A binder at this site on an SRPBCC family protein from Streptosporangiales had to accommodate opposite charges, an arginine and a glutamate on separate loops, along with strands presenting nonpolar side chains and backbone hydrogen-bonding groups. All structures and outcomes here were computed, and none was confirmed by experiment.

Target sequence: MRLLRGRVPSGLALQRGERPLASAPTRGGSHVVATTTALHLPTESGGFTRLPWEHVDQASWKDGWLHVHETSGGAEHHVRLTDPGSVPETVRERVTSTIAVSHHAKLPGGAKVRIAGRRPASGGDVRWSFVFDAGLDPDDPGLRAQAEQALQDLRRQTGL

Starting nanobody (VHH), the first reference: QVQLVESGGGLVQTGDSLRLSCAASGRTSSIFAMGWFRQAPGKERELVAAINWNNGRTYYADFAKGRFTISRDNAKNMLYLRMSSLKPEDTAVYYCAATEDTTGPRNLEAYDYWGQGTQVTVSS

Predicted starting complex, target first:
């Protein structure tokens, strides 16, 4: 099946009001599709996972690879695109456009965390997430309690 | 940047078992999945089995189900294929392969790193 740029591949479910902006074929006959509200990535099971833009912490394009790192939980996606079209640029613009706050904090005890606040492209309240330095346990209850306090201080300071 | 070396091929008889090994070296931390593929003379290369390198989920071609077992040893960076109840139609060059692409553990086209292959010949 030939997929023209801008068309939605078979089997992709879009939400109400969600429109495709860019797409590119993967090396498996599937596609990466960037929309107004989300990035759709093929899964190893043959379908798509929908990743709202505010759930993306970082995305990069290098040497033919699209790398996508999710917020909270840290899932990674590595997708080879030999004919990327406008997908890399669209992904960068959409992820960047979600950023409301990015703040680096040093917690009691010396641990470092980045507090990110992102606005959903579909509308709604800011979504907050923590990115702890490597080597720290993101599930440590004490660490999370300290990060939550830092977040409350940040929200008071910014009014978000 | 990933090097793959197969071993364990050879000549066996119908009904025999054989274990293939694949040693991975280089930048192995980036591997998402590894797989075994085979190519018989005059045929296209085809998936035999694949394994997600991190969580161990396995995928098998229909002809391999029930007869072949893929496994891994992450500590030694080794991939294995145990083949049992071998038939003449299993005669092929068997290739070890690896991919960093998270979208395609079952997809031949997603694999960038290939071994040189090991011949398996199953006689009547």
């Amino acid at each position: 099946m030939r997929l023209l740029r801008g068309r939605v591949p078979s089997g992709l479910a879009l939400q109400r009001g969600e429109r495709p902006l860019a797409s590119a074929p993967t090396r498996g006959g599937s596609h990466v599709v960037a929309t107004t509200t989300a990035l759709h990535l093929p899964t190893e099971s043959g379908g798509f996972t929908r990743l709202p833009w505010e759930h993306v912490d970082q995305a990069s394009w290098k040497d033919g690879w699209l790398h996508v790192h999710e917020t909270s939980g840290g899932a990674e996606h590595h997708v080879r695109l030999t004919d990327p079209g406008s997908v890399p640029e669209t992904v960068r613009e959409r992820v960047t456009s979600t950023i409301a706050v990015s703040h680096h904090a040093k917690l009691p005890g010396g641990a470092k965390v980045r507090i990110a606040g992102r606005r959903p492209a579909s509308g709604g309240d800011v979504r907050w997430s923590f990115v702890f330095d490597a080597g720290l346990d993101p599930d440590d209850p004490g660490l999370r309690a300290q990060a939550e306090q830092a977040l409350q201080d940040l929200r008071r300071q910014t009014g978000l | 940047q990933v090097q793959l070396v197969e071993s364990g091929g050879g000549l066996v008889q119908t009904g025999d078992s054989l274990r293939l090994s694949c040693a991975a070296s280089g930048r192995t931390s980036s591997i998402f999945a590894m797989g075994w593929f085979r190519q018989a003379p005059g045929k296209e290369r085809e998936l035999v089995a694949a394994i997600n390198w991190n969580n161990g989920r396995t995928y098998y071609a229909d002809f391999a189900k029930g007869r072949f077992t893929i496994s891994r040893d992450n500590a030694k960076n080794m991939l294995y294929l145990r083949m049992s109840s071998l038939k003449p139609e299993d005669t092929a060059v068997y290739y070890c392969a690896a991919t960093e692409d998270t979208t395609g553990p079952r997809n031949l086209e997603a694999y960038d790193y290939w071994g040189q292959g090991t011949q398996v010949t199953v006689s009547s």

Numbering is sequential along each chain and follows no antibody scheme. All changes were in the binder, and each variant was compared with the reference, the best design up to that point.

The first variant changed T to R at position 103 and P to L at position 105, both in CDR3. T103 had rested against target P42 and V79, and P105 against target E44. Predicted affinity was lower. No reliable pose emerged, so neither change could be singled out.

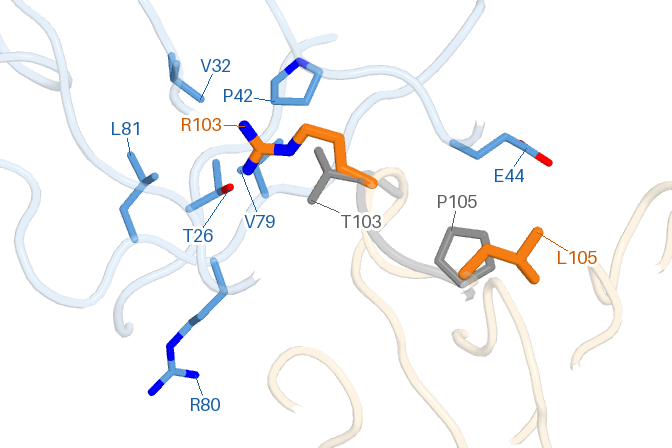
T to R at position 103 and P to L at position 105, overlaid on the reference pose near target P42, E44 and V79, with old side chains gray, new ones orange and target residues blue. The close-ups each come from a single predicted structure, whose polar contacts are dashed; the text goes by what most predictions agree on, which may be fewer bonds.

Next came D to G at position 101 and R to N at position 106. In CDR3, D101 had formed a salt bridge with target R27, touched W65 and hydrogen-bonded to the R80 backbone, while binder R106 had bonded to the target's S45 backbone. The pair was computed to be unfavorable. The binder's placement became uncertain, plausibly because polar anchors had been removed.

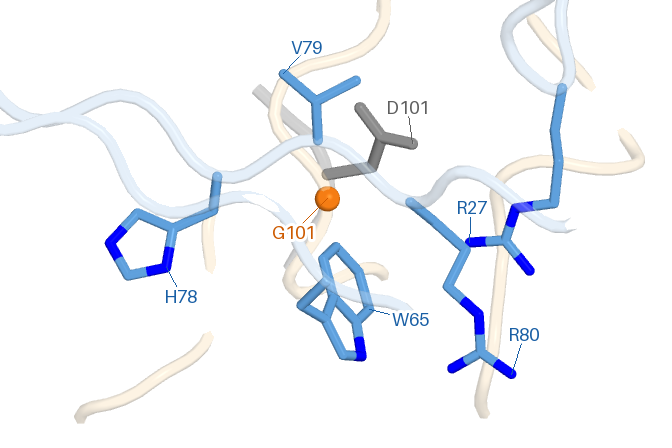
D to G at position 101, overlaid on the reference pose near target R27, W65 and R80.

T to L at position 103 was combined with A to T at position 110. The threonine had contacted target P42 and V79, and the backbone of CDR3 residue A110 had hydrogen-bonded to target R27. The combination was predicted to be harmful. Crowding by leucine was one possible cause, but no dependable pose was available to check.

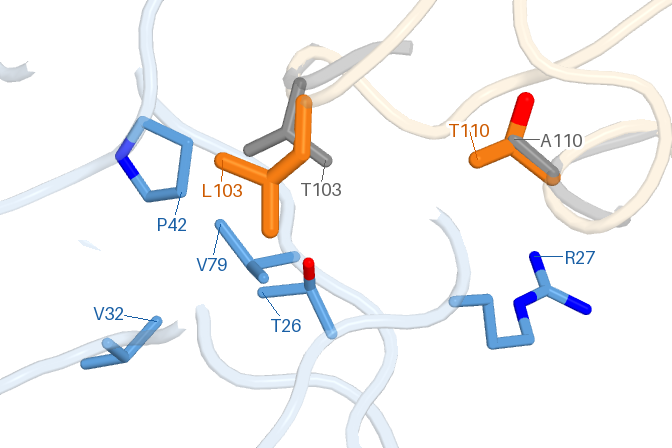
T to L at position 103 and A to T at position 110, overlaid on the reference pose near target R27, P42 and V79.

L to P at position 108 replaced a CDR3 residue that had no consistent target contact. Predicted affinity fell, and the complex could not be modelled with confidence. Proline restricts the backbone and may have distorted the loop.

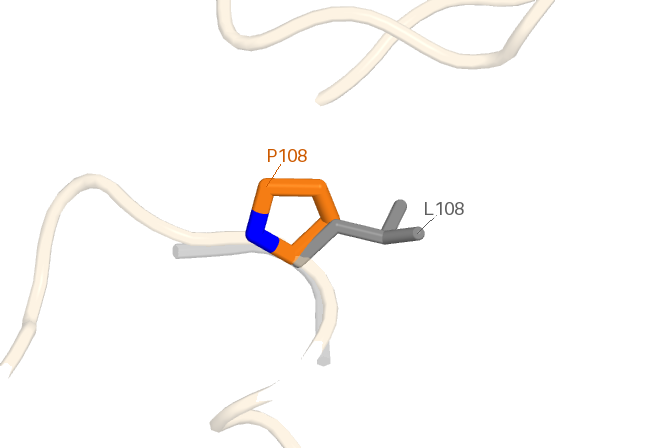
L to P at position 108, with no target residue near enough to draw.

N to V at position 107 removed a CDR3 asparagine that had hydrogen-bonded to the target's R27 backbone and lain against G28. The change was computed to be strongly favorable, and this variant became the reference. Valine kept the G28 contact without the hydrogen bond. A nonpolar group may have suited this spot because an amide's hydrogen bond does not always repay the cost of shedding water.

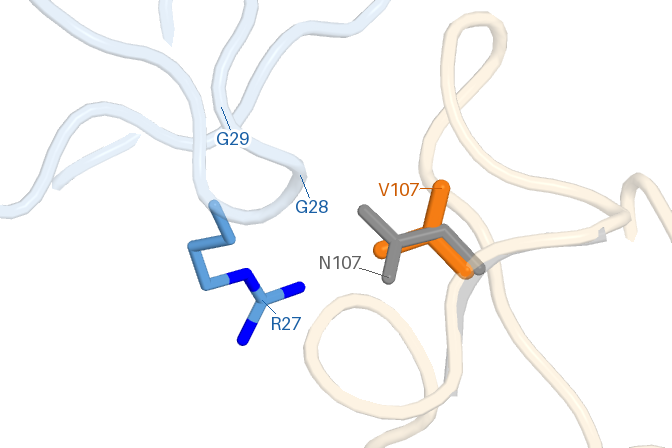
N to V at position 107, beside target R27, G28 and G29.

A to N at position 110 altered the residue whose backbone bonded to target R27. Predicted affinity was higher, and the change joined V107 in the reference. Asparagine retained that bond and added one to the target's G28 backbone, which probably secured this loop better, although binder R106 lost its bond to target S45.

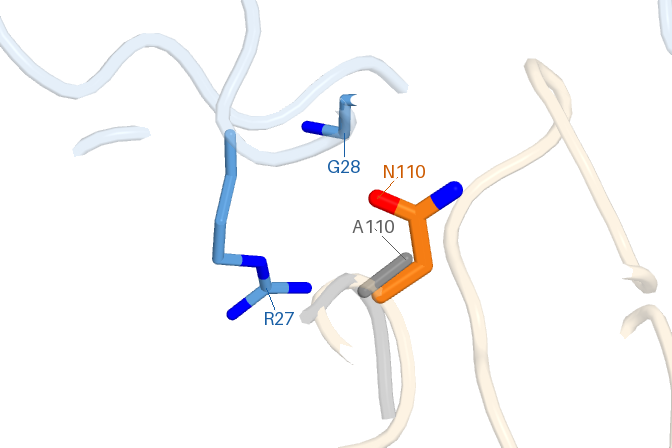
A to N at position 110, beside target R27 and G28.

Another variant paired T to S at position 103 with D to E at position 112, also in CDR3. T103 had touched target P42 and V79, and D112 had formed a salt bridge with target R27. The pair was predicted to be harmless but no improvement, so it was not kept. Those contacts survived, as might be expected of conservative changes. Binder E112 also reached target W65, and binder R106 regained its bond, without net benefit.

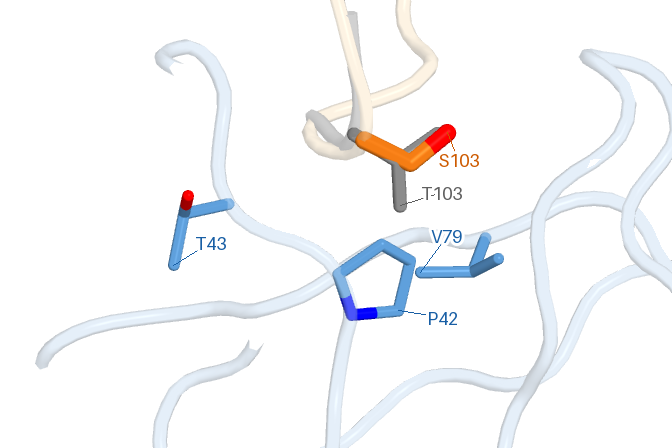
T to S at position 103, beside target P42, T43 and V79.

L to P at position 108 was then tried with V107 and N110 present, the leucine still lacking a stable target partner. It was computed to be unfavorable. Proline made no lasting contact either, and binder D101 recovered a salt bridge with target R27. The contacts did not explain the loss, which again suggested an effect on loop shape.

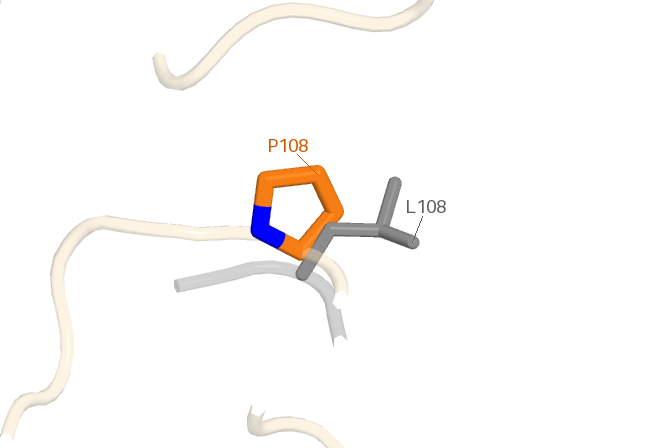
L to P at position 108, with no target residue within drawing range.

T to H at position 103, made alone, replaced the threonine lying against target P42 and V79. Predicted affinity was much lower. Histidine touched the same residues, so the likely problem was a bulky, polar ring fitting poorly on this nonpolar patch.

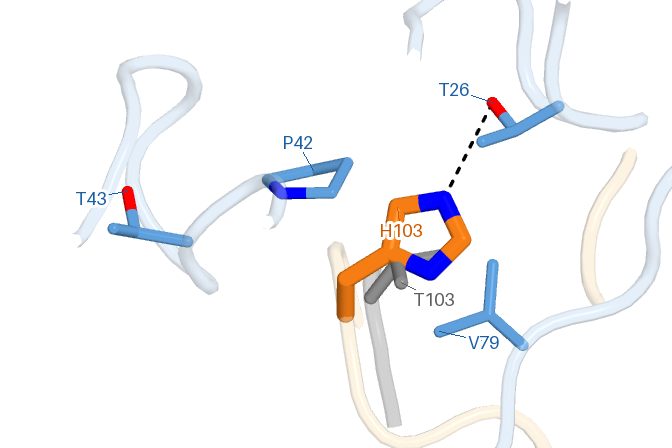
T to H at position 103, beside target T26, P42, T43 and V79.

In CDR2, R to Y at position 57 replaced an arginine that only grazed target S45. The change was predicted to be very harmful. Tyrosine found no regular partner, although binder D101 regained its salt bridge with target R27. Direct contacts did not account for so large an effect; losing positive charge in the vicinity of target E44 may have mattered.

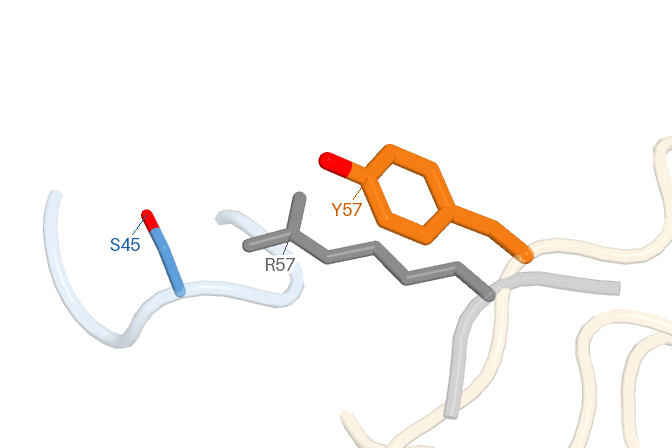
R to Y at position 57, beside target S45.

Y to N at position 59 accompanied T to S at position 103. Y59, in CDR2, had both leaned on and hydrogen-bonded to target E44, while T103 had met target P42 and V79. Predicted affinity was essentially unchanged, and the reference stood. Serine preserved its contacts whereas N59 disengaged, suggesting that the tyrosine was dispensable, unless the changes offset each other.

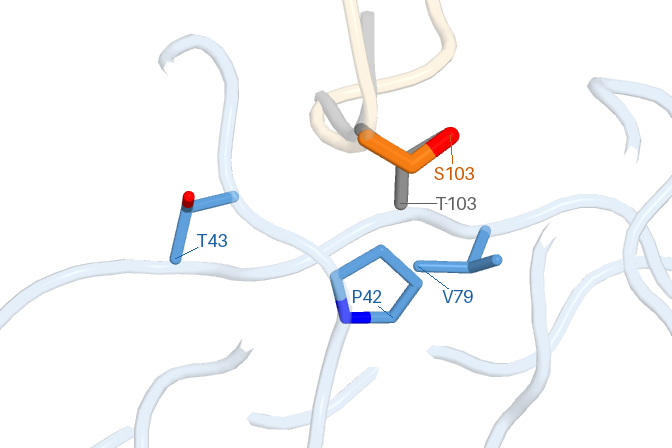
T to S at position 103, with target P42, T43 and V79.

F to Y at position 32, in CDR1, was combined with N to R at position 55, in CDR2. F32 had rested on target E44, which N55 only brushed. The result was computed to be neutral, and the variant was not kept. Y32 added a hydrogen bond to E44, while R55 made no persistent contact. The new bond may merely have replaced one to water.

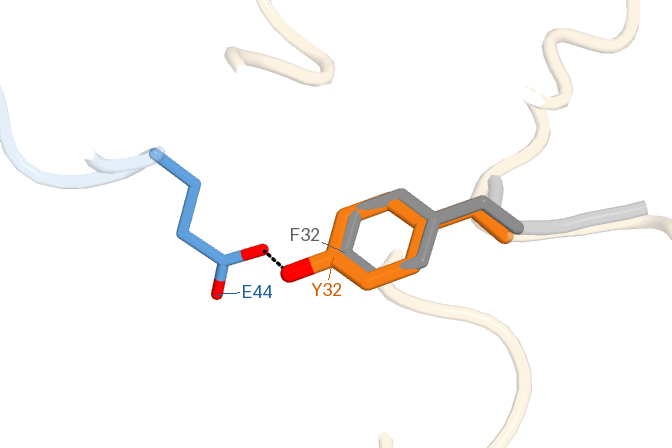
F to Y at position 32, beside target E44.

T to Q at position 102 altered a CDR3 residue that lay against target H77 and H78 and bonded to the H78 backbone through both its own backbone and its hydroxyl. This was computed to be strongly unfavorable. Glutamine kept the H78 bonds, added bonds to target H77 and the P42 backbone, and touched V79. Elsewhere, binder T103 lost target V79, binder E109 lost its backbone bond to target R27, and binder N110 traded its bond to target G28 for another to R27. The longer side chain probably displaced its neighbors.

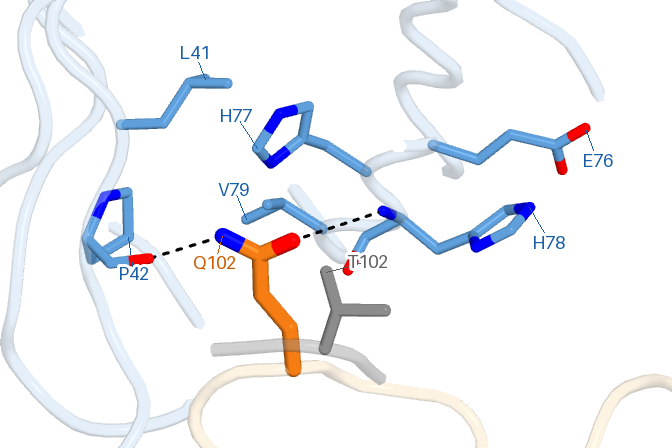
T to Q at position 102, among target P42, H77, H78 and V79.

V to L at position 107 enlarged the side chain resting on target G28. Predicted affinity stayed about level, and valine was retained. Leucine scarcely reached G28, and binder N110 lost its bond there, while binder D101 regained its salt bridge. This tolerance suggested that nonpolar character mattered more than an exact fit.

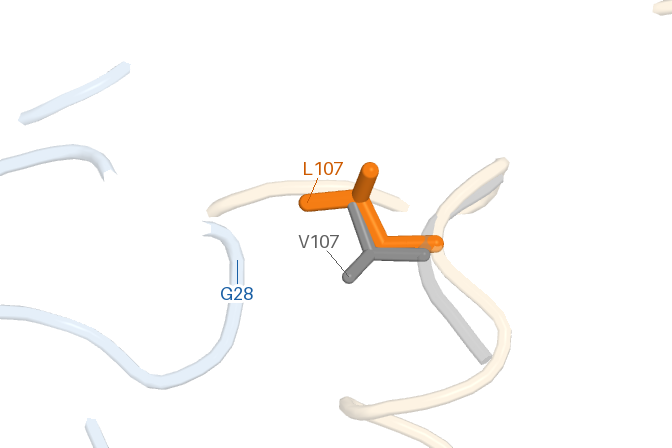
V to L at position 107, beside target G28.

N to R at position 55 was paired with T to A at position 103. N55 had been marginally in contact with target E44, and T103 had sat against target P42 and V79. The pair was predicted to be helpful, and both changes entered the reference. R55 now formed a salt bridge with E44, and A103 touched only P42. Binder D101 and R106 recovered their links to target R27 and S45, respectively, and binder D112 reached target W65. The smaller residue may have let the binder settle so that arginine could engage, but neither change was tested alone.

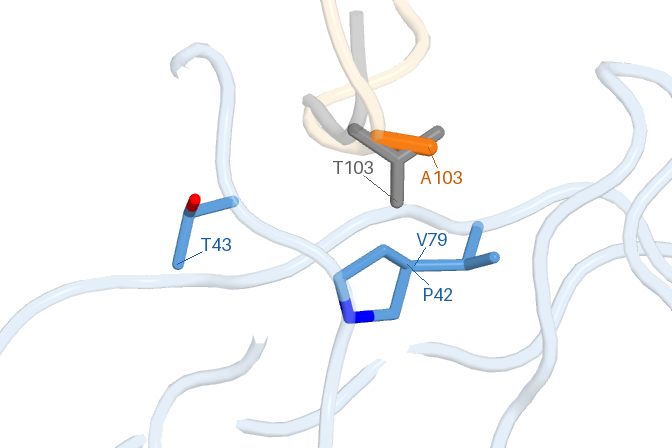
T to A at position 103, beside target P42, T43 and V79.

That variant, carrying R55, A103, V107 and N110, was the best overall, with a confidently modelled interface and much higher predicted affinity than the start.

Final sequence: QVQLVESGGGLVQTGDSLRLSCAASGRTSSIFAMGWFRQAPGKERELVAAINWNRGRTYYADFAKGRFTISRDNAKNMLYLRMSSLKPEDTAVYYCAATEDTAGPRVLENYDYWGQGTQVTVSS

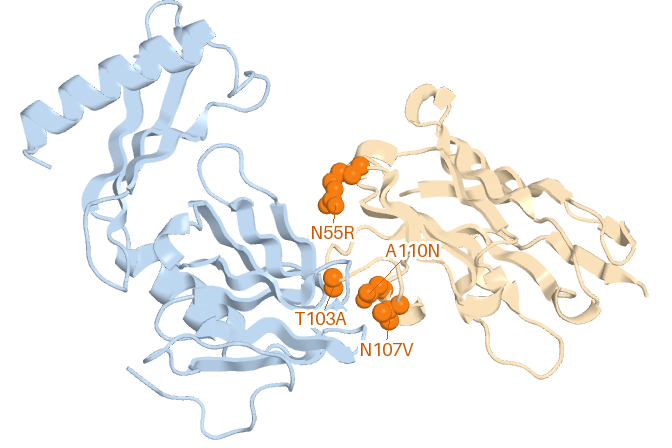
The final complex, with the target pale blue, the binder pale orange and side chains differing from the start as orange spheres.

The predictions favored a binder whose CDR3 carried most of the interface. Acidic residues at 101 and 112 paired with target R27, while a nonpolar residue at 107 and asparagine at 110 engaged target G28. Threonine at 102 joined the target strand at H78, and a small side chain at 103 suited target P42. Binder F32, N52, R55, Y59 and P105 surrounded target E44, with positions 32 and 59 appearing tolerant. The predictions argued against bulk at 103, glutamine at 102, proline at 108, tyrosine in place of R57, and removing the D101 and R106 side chains together.